Student: The target is a putative quinol monooxygenase from Micrococcales.

Target sequence: MEHVDLIAAIDVTPGEVDAVRDLLAQYAEEVRSEAGNLRFEVYAADGEPSRILVVERYEDPAAFEVHLADPRNAAFNAALEDVLDGAGSRLTMLRRLV

Starting nanobody, numbered sequentially along the chain: QVQLQESGGGLVQAGGSLRLSCAASGRTYSINYMGWFRQAPGKEREFVAAVFWYVGTTYNADSVKGRFTISRDNAKNTVSLQMNSLKPEDTAVYYCAANLLGAADYLNMKYWGQGTQVTVSS

Computed backbone of the complex, before any changes:
Amino acid sequence: MEHVDLIAAIDVTPGEVDAVRDLLAQYAEEVRSEAGNLRFEVYAADGEPSRILVVERYEDPAAFEVHLADPRNAAFNAALEDVLDGAGSRLTMLRRLV
Amino acid sequence: QVQLQESGGGLVQAGGSLRLSCAASGRTYSINYMGWFRQAPGKEREFVAAVFWYVGTTYNADSVKGRFTISRDNAKNTVSLQMNSLKPEDTAVYYCAANLLGAADYLNMKYWGQGTQVTVSS
Repeated sequence: MEHVDLIAAIDVTPGEVDAVRDLLAQYAEEVRSEAGNLRFEVYAADGEPSRILVVERYEDPAAFEVHLADPRNAAFNAALEDVLDGAGSRLTMLRRLV
Repeated sequence: QVQLQESGGGLVQAGGSLRLSCAASGRTYSINYMGWFRQAPGKEREFVAAVFWYVGTTYNADSVKGRFTISRDNAKNTVSLQMNSLKPEDTAVYYCAANLLGAADYLNMKYWGQGTQVTVSS
């Protein structure tokens, strides 16, 4: 089985960084409780506090599909879109080079 | 708000092949499934095939397994349906469909194209 690696990027509206961080803090605990989640680490780009990057890893494609099907994922995305006036996370799937 | 545009339909003889294409535009960064459904006159719309966008897992209705292949091109936000060994019962309007993040049911899609006619003559 091949791991699934990705980065989720969130560009936060000025003034909403604390709200988005609080949403992610709660959501990260929920994601890390998924049997198939191997990594969920939330960062701000250094020097750019409104540019949030989440580094994720799942056991395999099925585990990632389960993650995206989880009602807590839908709730998080709805809350994020509400705070960001319709914007949301952007996912970049990764392929390991080394 | 995602817009879907099908192409590639037409008339073909039984045993022949067609390739359908669907281009997505709008808020495409959140697509998690794309797929194809079809509706023959007087019948209900039925599932044909779908792809899980991020990793490429595919799903096919039993009636088309081994004959139809769905594929995706993430860079172009397109999905294609290669239809081989076509039969008269494959005659239908074929609809492209998509779901976004937060909706994980590829059998109940939210966004739909206008459809493209496929006619298979005997």

Every structure and every change in binding here comes from computer prediction, with nothing measured in the lab.

What happens with V55T and Y59L in the nanobody's CDR2?

Tutor: Predicted binding stays about the same, so the starting design remains the template we build on. V55 rests against the target's V4 and P61. Threonine, similar in shape but with a hydroxyl, keeps P61, loses V4 and hydrogen-bonds to the target's E65. The binder's Y59 and Y33 lose their bonds to E65 while its T57 gains one, so the changes may cancel out.

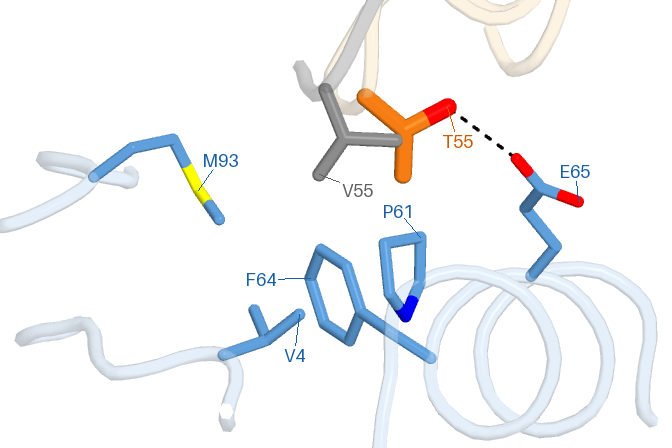
V55T near target V4, P61 and E65, with the old side chain gray, the new one orange and target residues blue. In every panel, a dashed line is a polar contact in that particular model; only those that persist from model to model count as bonds in the text.

Student: What about Y54F in CDR2 with L101A in CDR3?

Tutor: That design is predicted to impair binding. In the template, Y54 lies against the target's F64, L68, L91 and M93, and L101 shares L68 and L91. The swaps remove a hydroxyl and most of a leucine side chain. Thinning the cover on this hydrophobic patch could be costly, but the variant has no reliable placement to confirm it.

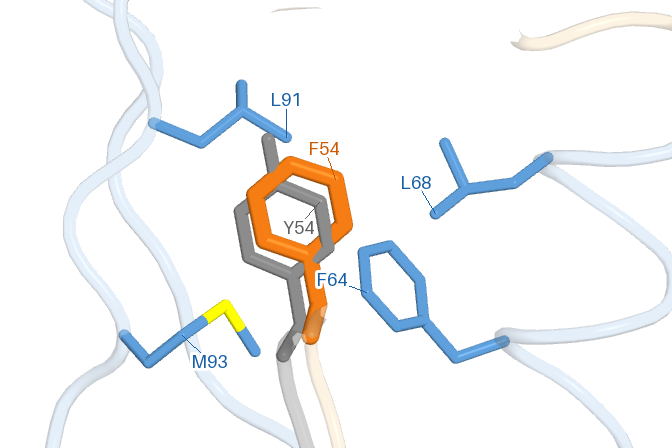
Y54F beside target F64, L68, L91 and M93.

Student: And T57V alone, in CDR2?

Tutor: The swap is predicted to impair binding. T57 makes no consistent contact in the template, and the variant cannot be placed with confidence, so contacts don't explain this. Valine does lack the hydroxyl that reached the target's E65 in the first design, which may matter.

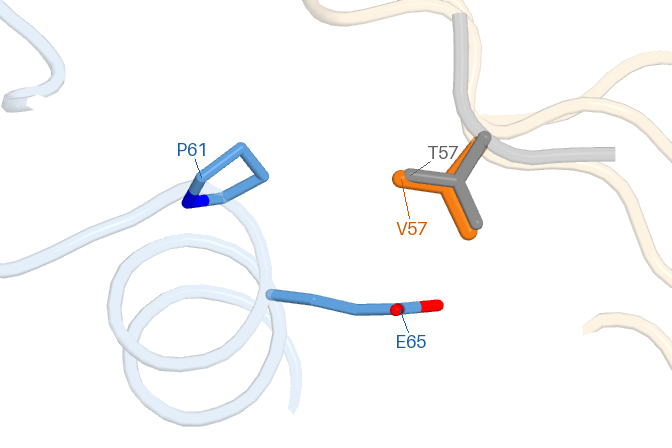
T57V near target P61 and E65.

Student: How does R27Y in CDR1 fare?

Tutor: It is predicted to improve binding and becomes the template. Arginine hydrogen-bonds to the backbone of the target's G86, whereas tyrosine finds no lasting partner. That bond is evidently dispensable, though the contacts leave the gain unexplained.

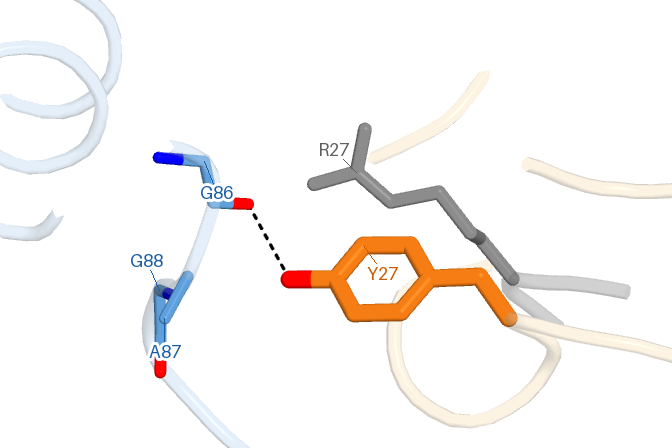
R27Y near target G86, A87 and G88.

Student: Suppose we add Y29A in CDR1 and A104P in CDR3.

Tutor: Together they are predicted to impair binding severely. In the template, Y29 grazes the target's S89 and R90, and A104 sits against its A69. Alanine removes the ring, while proline restricts the backbone and could reshape CDR3. With the new pose uncertain, either could be responsible.

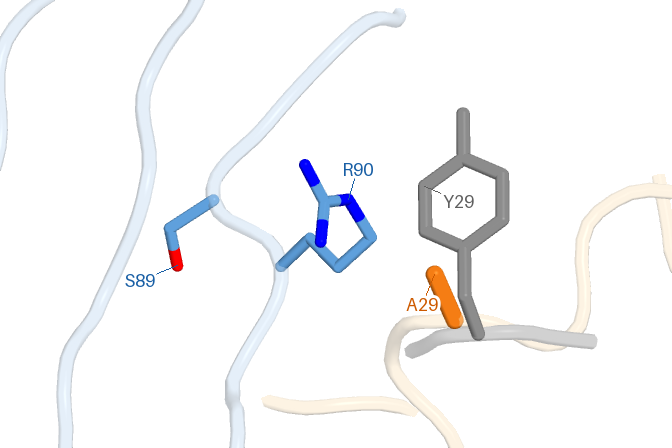
Y29A beside target S89 and R90.

Student: What do Y59M in CDR2 and G102T in CDR3 do?

Tutor: They leave predicted binding essentially unchanged, and we keep the template. G102 only brushes the target's N73, A74 and N77, while threonine reaches N77, A78 and E81. Methionine gives up Y59's hydrogen bond to target E65, and again the binder's Y33 lets go of E65 as T57 bonds to it. This suggests that the glutamate can change partners at little cost.

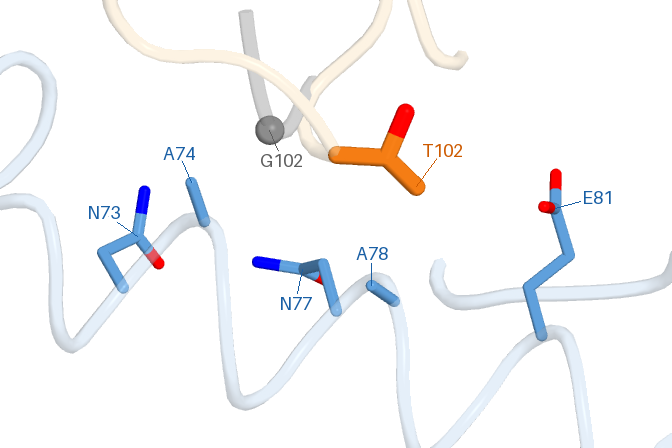
G102T among target N73, A74, N77, A78 and E81.

Student: How about S30T in CDR1 with F52W in CDR2?

Tutor: This pair is predicted to impair binding greatly. S30 just skims the target's S89, while F52 lies against the helix bearing F64, E65 and L68. Tryptophan may be too bulky there, but no dependable pose emerges, and the added methyl at 30 could also contribute.

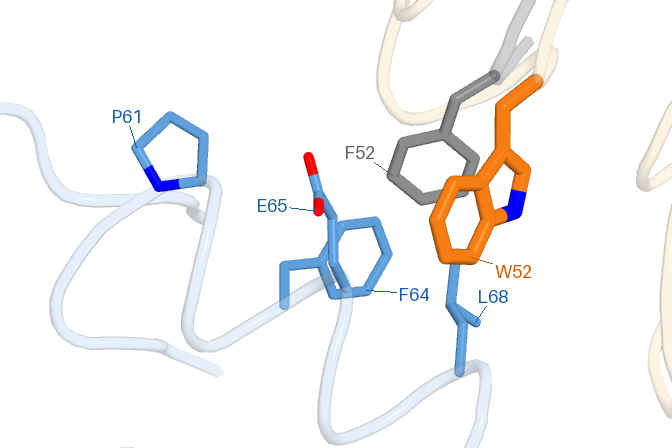
F52W beside target P61, F64, E65 and L68.

Student: And S30L with T57S?

Tutor: Here too the swaps are predicted to impair binding sharply. In the template, S30 has only a glancing contact with target S89, and T57 with target E65. Leucine adds greasy bulk near a polar loop residue, and serine keeps the hydroxyl of T57 but drops its methyl. The variant's placement is too uncertain to show which matters.

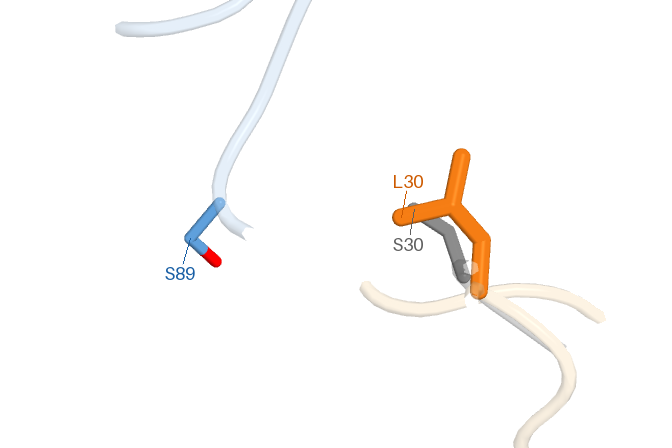
S30L next to target S89.

Student: What comes of F52N in CDR2 with A103S in CDR3?

Tutor: This design is predicted to improve binding, and both swaps join R27Y in the template. Asparagine retains F52's contact with target E65 but gives up F64 and L68. The binder's V55 now reaches F64 and E65, and T57 hydrogen-bonds to E65, although L101 loses L68. A smaller, polar residue at 52 may let its neighbors settle against the helix. Position 103 makes no regular contact before or after, but could affect the loop, so the credit stays with the pair.

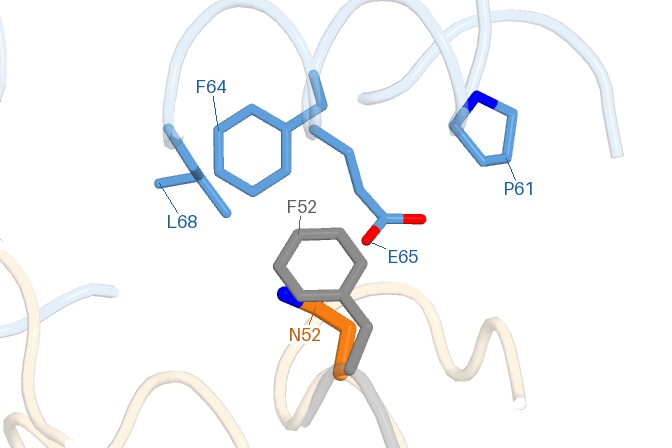
F52N beside target P61, F64, E65 and L68.

Student: What does Y54I do on that template?

Tutor: It is predicted to impair binding. Isoleucine keeps the tyrosine's contacts with target F64, L91 and M93 and adds L68. Elsewhere, the binder's Y29 bonds to E81 and L101 meets S89. These additions don't account for a loss, but perhaps a flat ring fits the patch better than a branched chain.

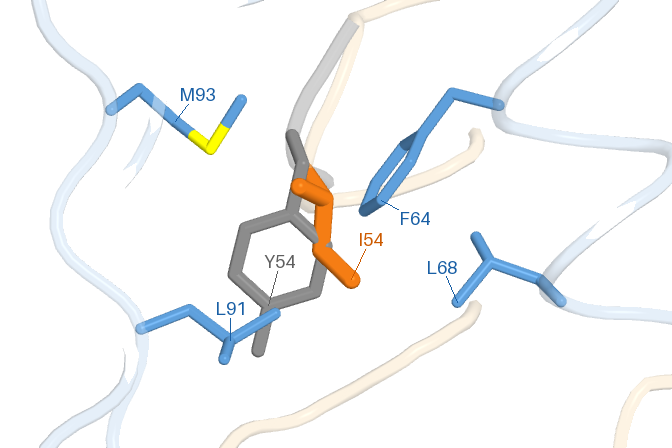
Y54I against target F64, L68, L91 and M93.

Student: And Y54F paired with L101Q?

Tutor: The combination is predicted to impair binding. Phenylalanine covers the same target residues as the tyrosine, plus L68. Glutamine leaves the target's L91, lies against L68 and hydrogen-bonds to N73 and N77, while the binder's T57 no longer nestles against E65. The new bonds may not repay the lost hydrophobic contact, though the missing hydroxyl at 54 is also a suspect.

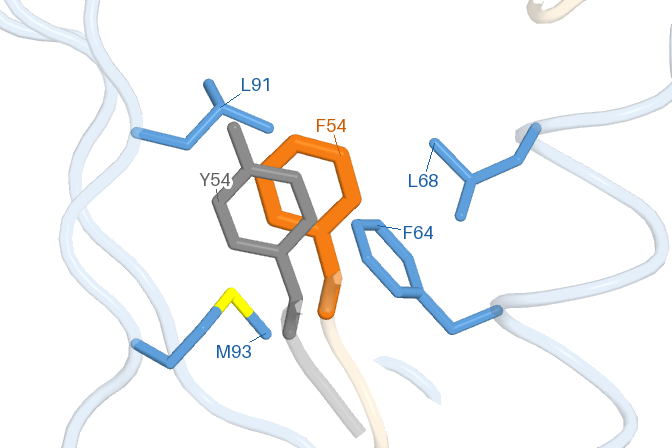
Y54F against target F64, L68, L91 and M93.

Student: What if CDR1 takes Y27E and N32Y?

Tutor: Those swaps are predicted to impair binding substantially. Neither residue at 27 holds on to the target. N32 only grazes target L68, whereas tyrosine leans on it and hydrogen-bonds to N73. The binder's A104 also gains L68, but T57 loses its snug contact with E65. The ring might disturb the fit, or the added negative charge might suit this acidic target poorly; the contacts don't settle it.

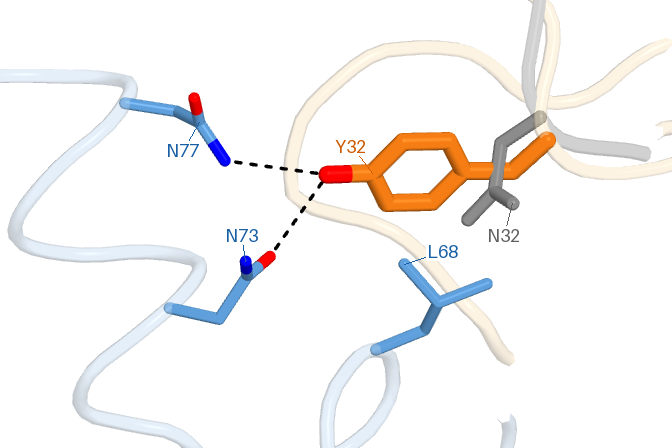
N32Y near target L68, N73 and N77.

Student: How does V55N turn out?

Tutor: On its own it is predicted to impair binding severely. In the template, V55 is tucked against the target's V4, P61, F64 and E65, a largely nonpolar spot. The variant has no trustworthy pose, but an amide plausibly fits there badly. Threonine, tolerated earlier alongside Y59L, at least keeps valine's branched shape.

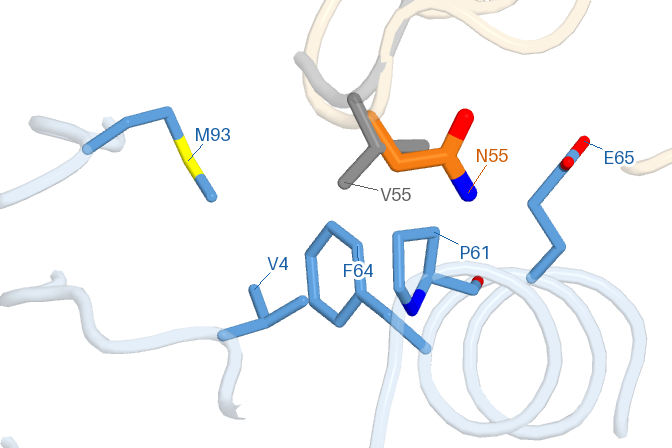
V55N laid onto the template's pose, near target V4, P61, F64 and E65.

Student: What about Y29E with G102P?

Tutor: The pair is predicted to impair binding by a wide margin. Y29 rests against the target's R90, and glutamate hardly reaches it despite the opposite charge. Proline presses on target A74, which glycine only brushed. The binder's Y54 gains L68, but L101 comes off L91. Losing the ring or stiffening CDR3 could each explain the result.

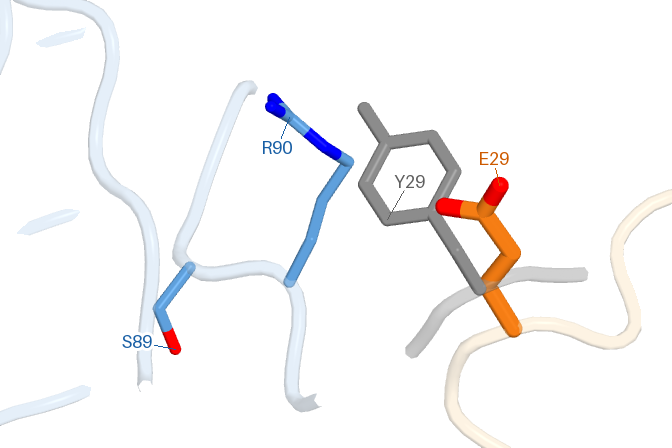
Y29E beside target S89 and R90.

Student: And Y54F together with T57W?

Tutor: These are predicted to impair binding heavily. The template's T57 both touches and hydrogen-bonds to target E65, and tryptophan replaces its small hydroxyl-bearing side chain with a large double ring. Crowding is plausible, but the pose is unresolved, and Y54F also alters the residue covering target F64, L91 and M93.

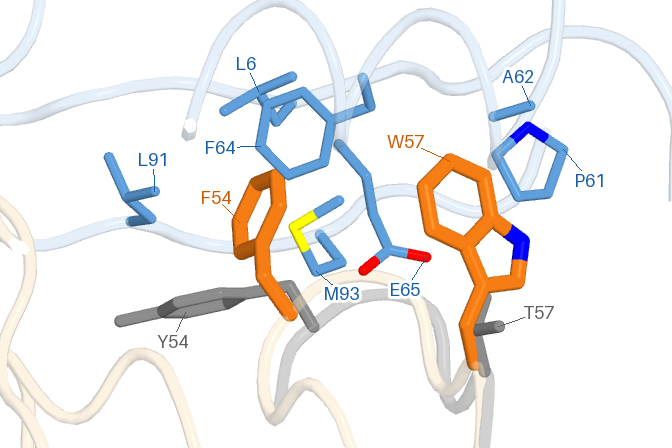
Y54F and T57W laid onto the template's pose, near target F64, E65, L91 and M93.

Student: What does L101F do by itself?

Tutor: It is predicted to impair binding. Like glutamine, phenylalanine leaves the target's L91 for L68, N73 and N77. New contacts appear, including a backbone hydrogen bond between the binder's G102 and target L68, but T57 loosens against E65 and A104 loses A69. Leucine seems to suit its place by L91 better than a larger ring does.

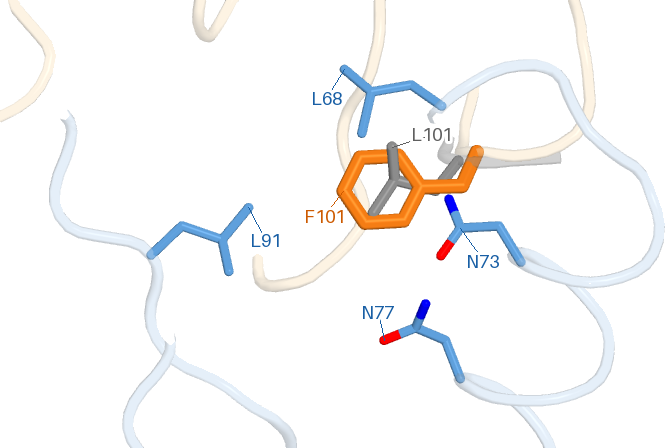
L101F, with the template laid onto the new pose, among target L68, N73, N77 and L91.

Student: How do Y27W and Y54D fare?

Tutor: They are predicted to impair binding greatly, and the variant cannot be positioned reliably. Y27 has no stable contact to lose, whereas aspartate at 54 brings a short, charged side chain to the target's F64, L91 and M93. That seems the likelier cause, though the pair doesn't isolate it.

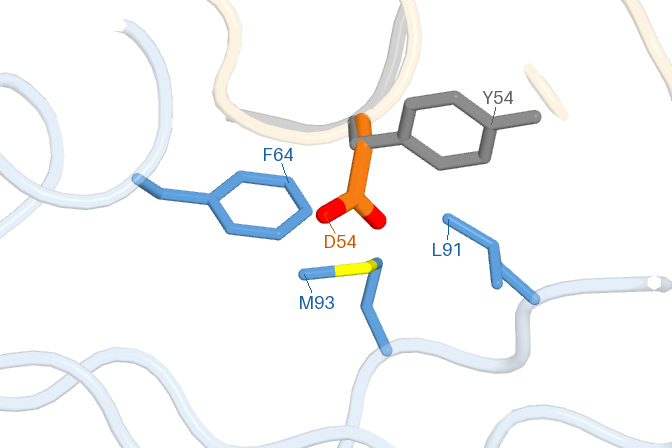
Y54D laid onto the template's pose, near target F64, L91 and M93.

Student: And Y54E alone?

Tutor: That swap is predicted to impair binding severely as well. No credible pose results, but glutamate would replace the ring covering target F64, L91 and M93 with a carboxylate. Burying a charge against those nonpolar side chains would cost it favorable contact with water, a likely reason for the drop.

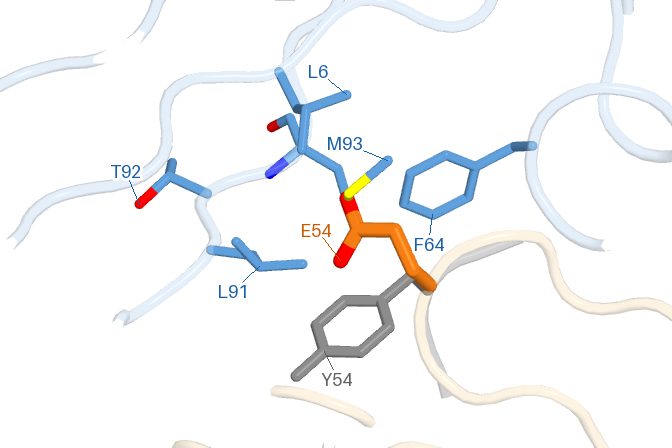
Y54E laid onto the template's pose, near target L6, F64, L91 and M93.

Student: Which design comes out best overall?

Tutor: The template carrying R27Y, F52N and A103S. It is predicted to improve binding greatly over the start, although confidence in its modelled interface is only moderate.

Final sequence: QVQLQESGGGLVQAGGSLRLSCAASGYTYSINYMGWFRQAPGKEREFVAAVNWYVGTTYNADSVKGRFTISRDNAKNTVSLQMNSLKPEDTAVYYCAANLLGSADYLNMKYWGQGTQVTVSS

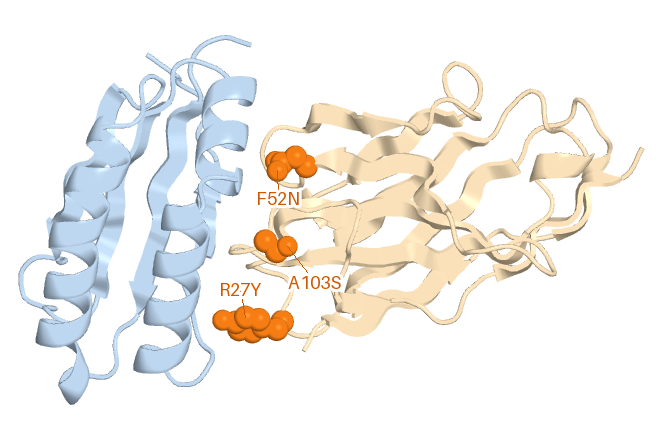
The final complex, with the target pale blue, the binder pale orange and the side chains that differ from the start as orange spheres.

Student: So what does this target want from a binder?

Tutor: The predictions favor hydrophobic cover beside a polar cluster. The binder's Y54 covers the target's F64, L91 and M93, V55 fits against V4, P61 and F64, and L101 meets L91. That calls for tyrosine at 54, a small branched residue at 55 and leucine at 101.

Around the target's E65, they favor hydroxyl donors, supplied by the binder's Y33, T57 and Y59. Threonine at 57 looks worth keeping, while Y59 appears replaceable. Asparagine at 52 is favored in company with serine at 103, and tyrosine beats arginine at 27 for reasons that remain unclear. Y29 against target R90 and A104 against target A69 complete the interface, though both were changed only in paired swaps.

The predictions argue against a negative charge or isoleucine at 54, asparagine at 55, valine at 57 and phenylalanine at 101. Tryptophan at 52 or 57 and proline at 102 or 104 are also suspect, on evidence from pairs alone. Extra contacts are a poor guide here, since several designs gain them and still lose predicted binding.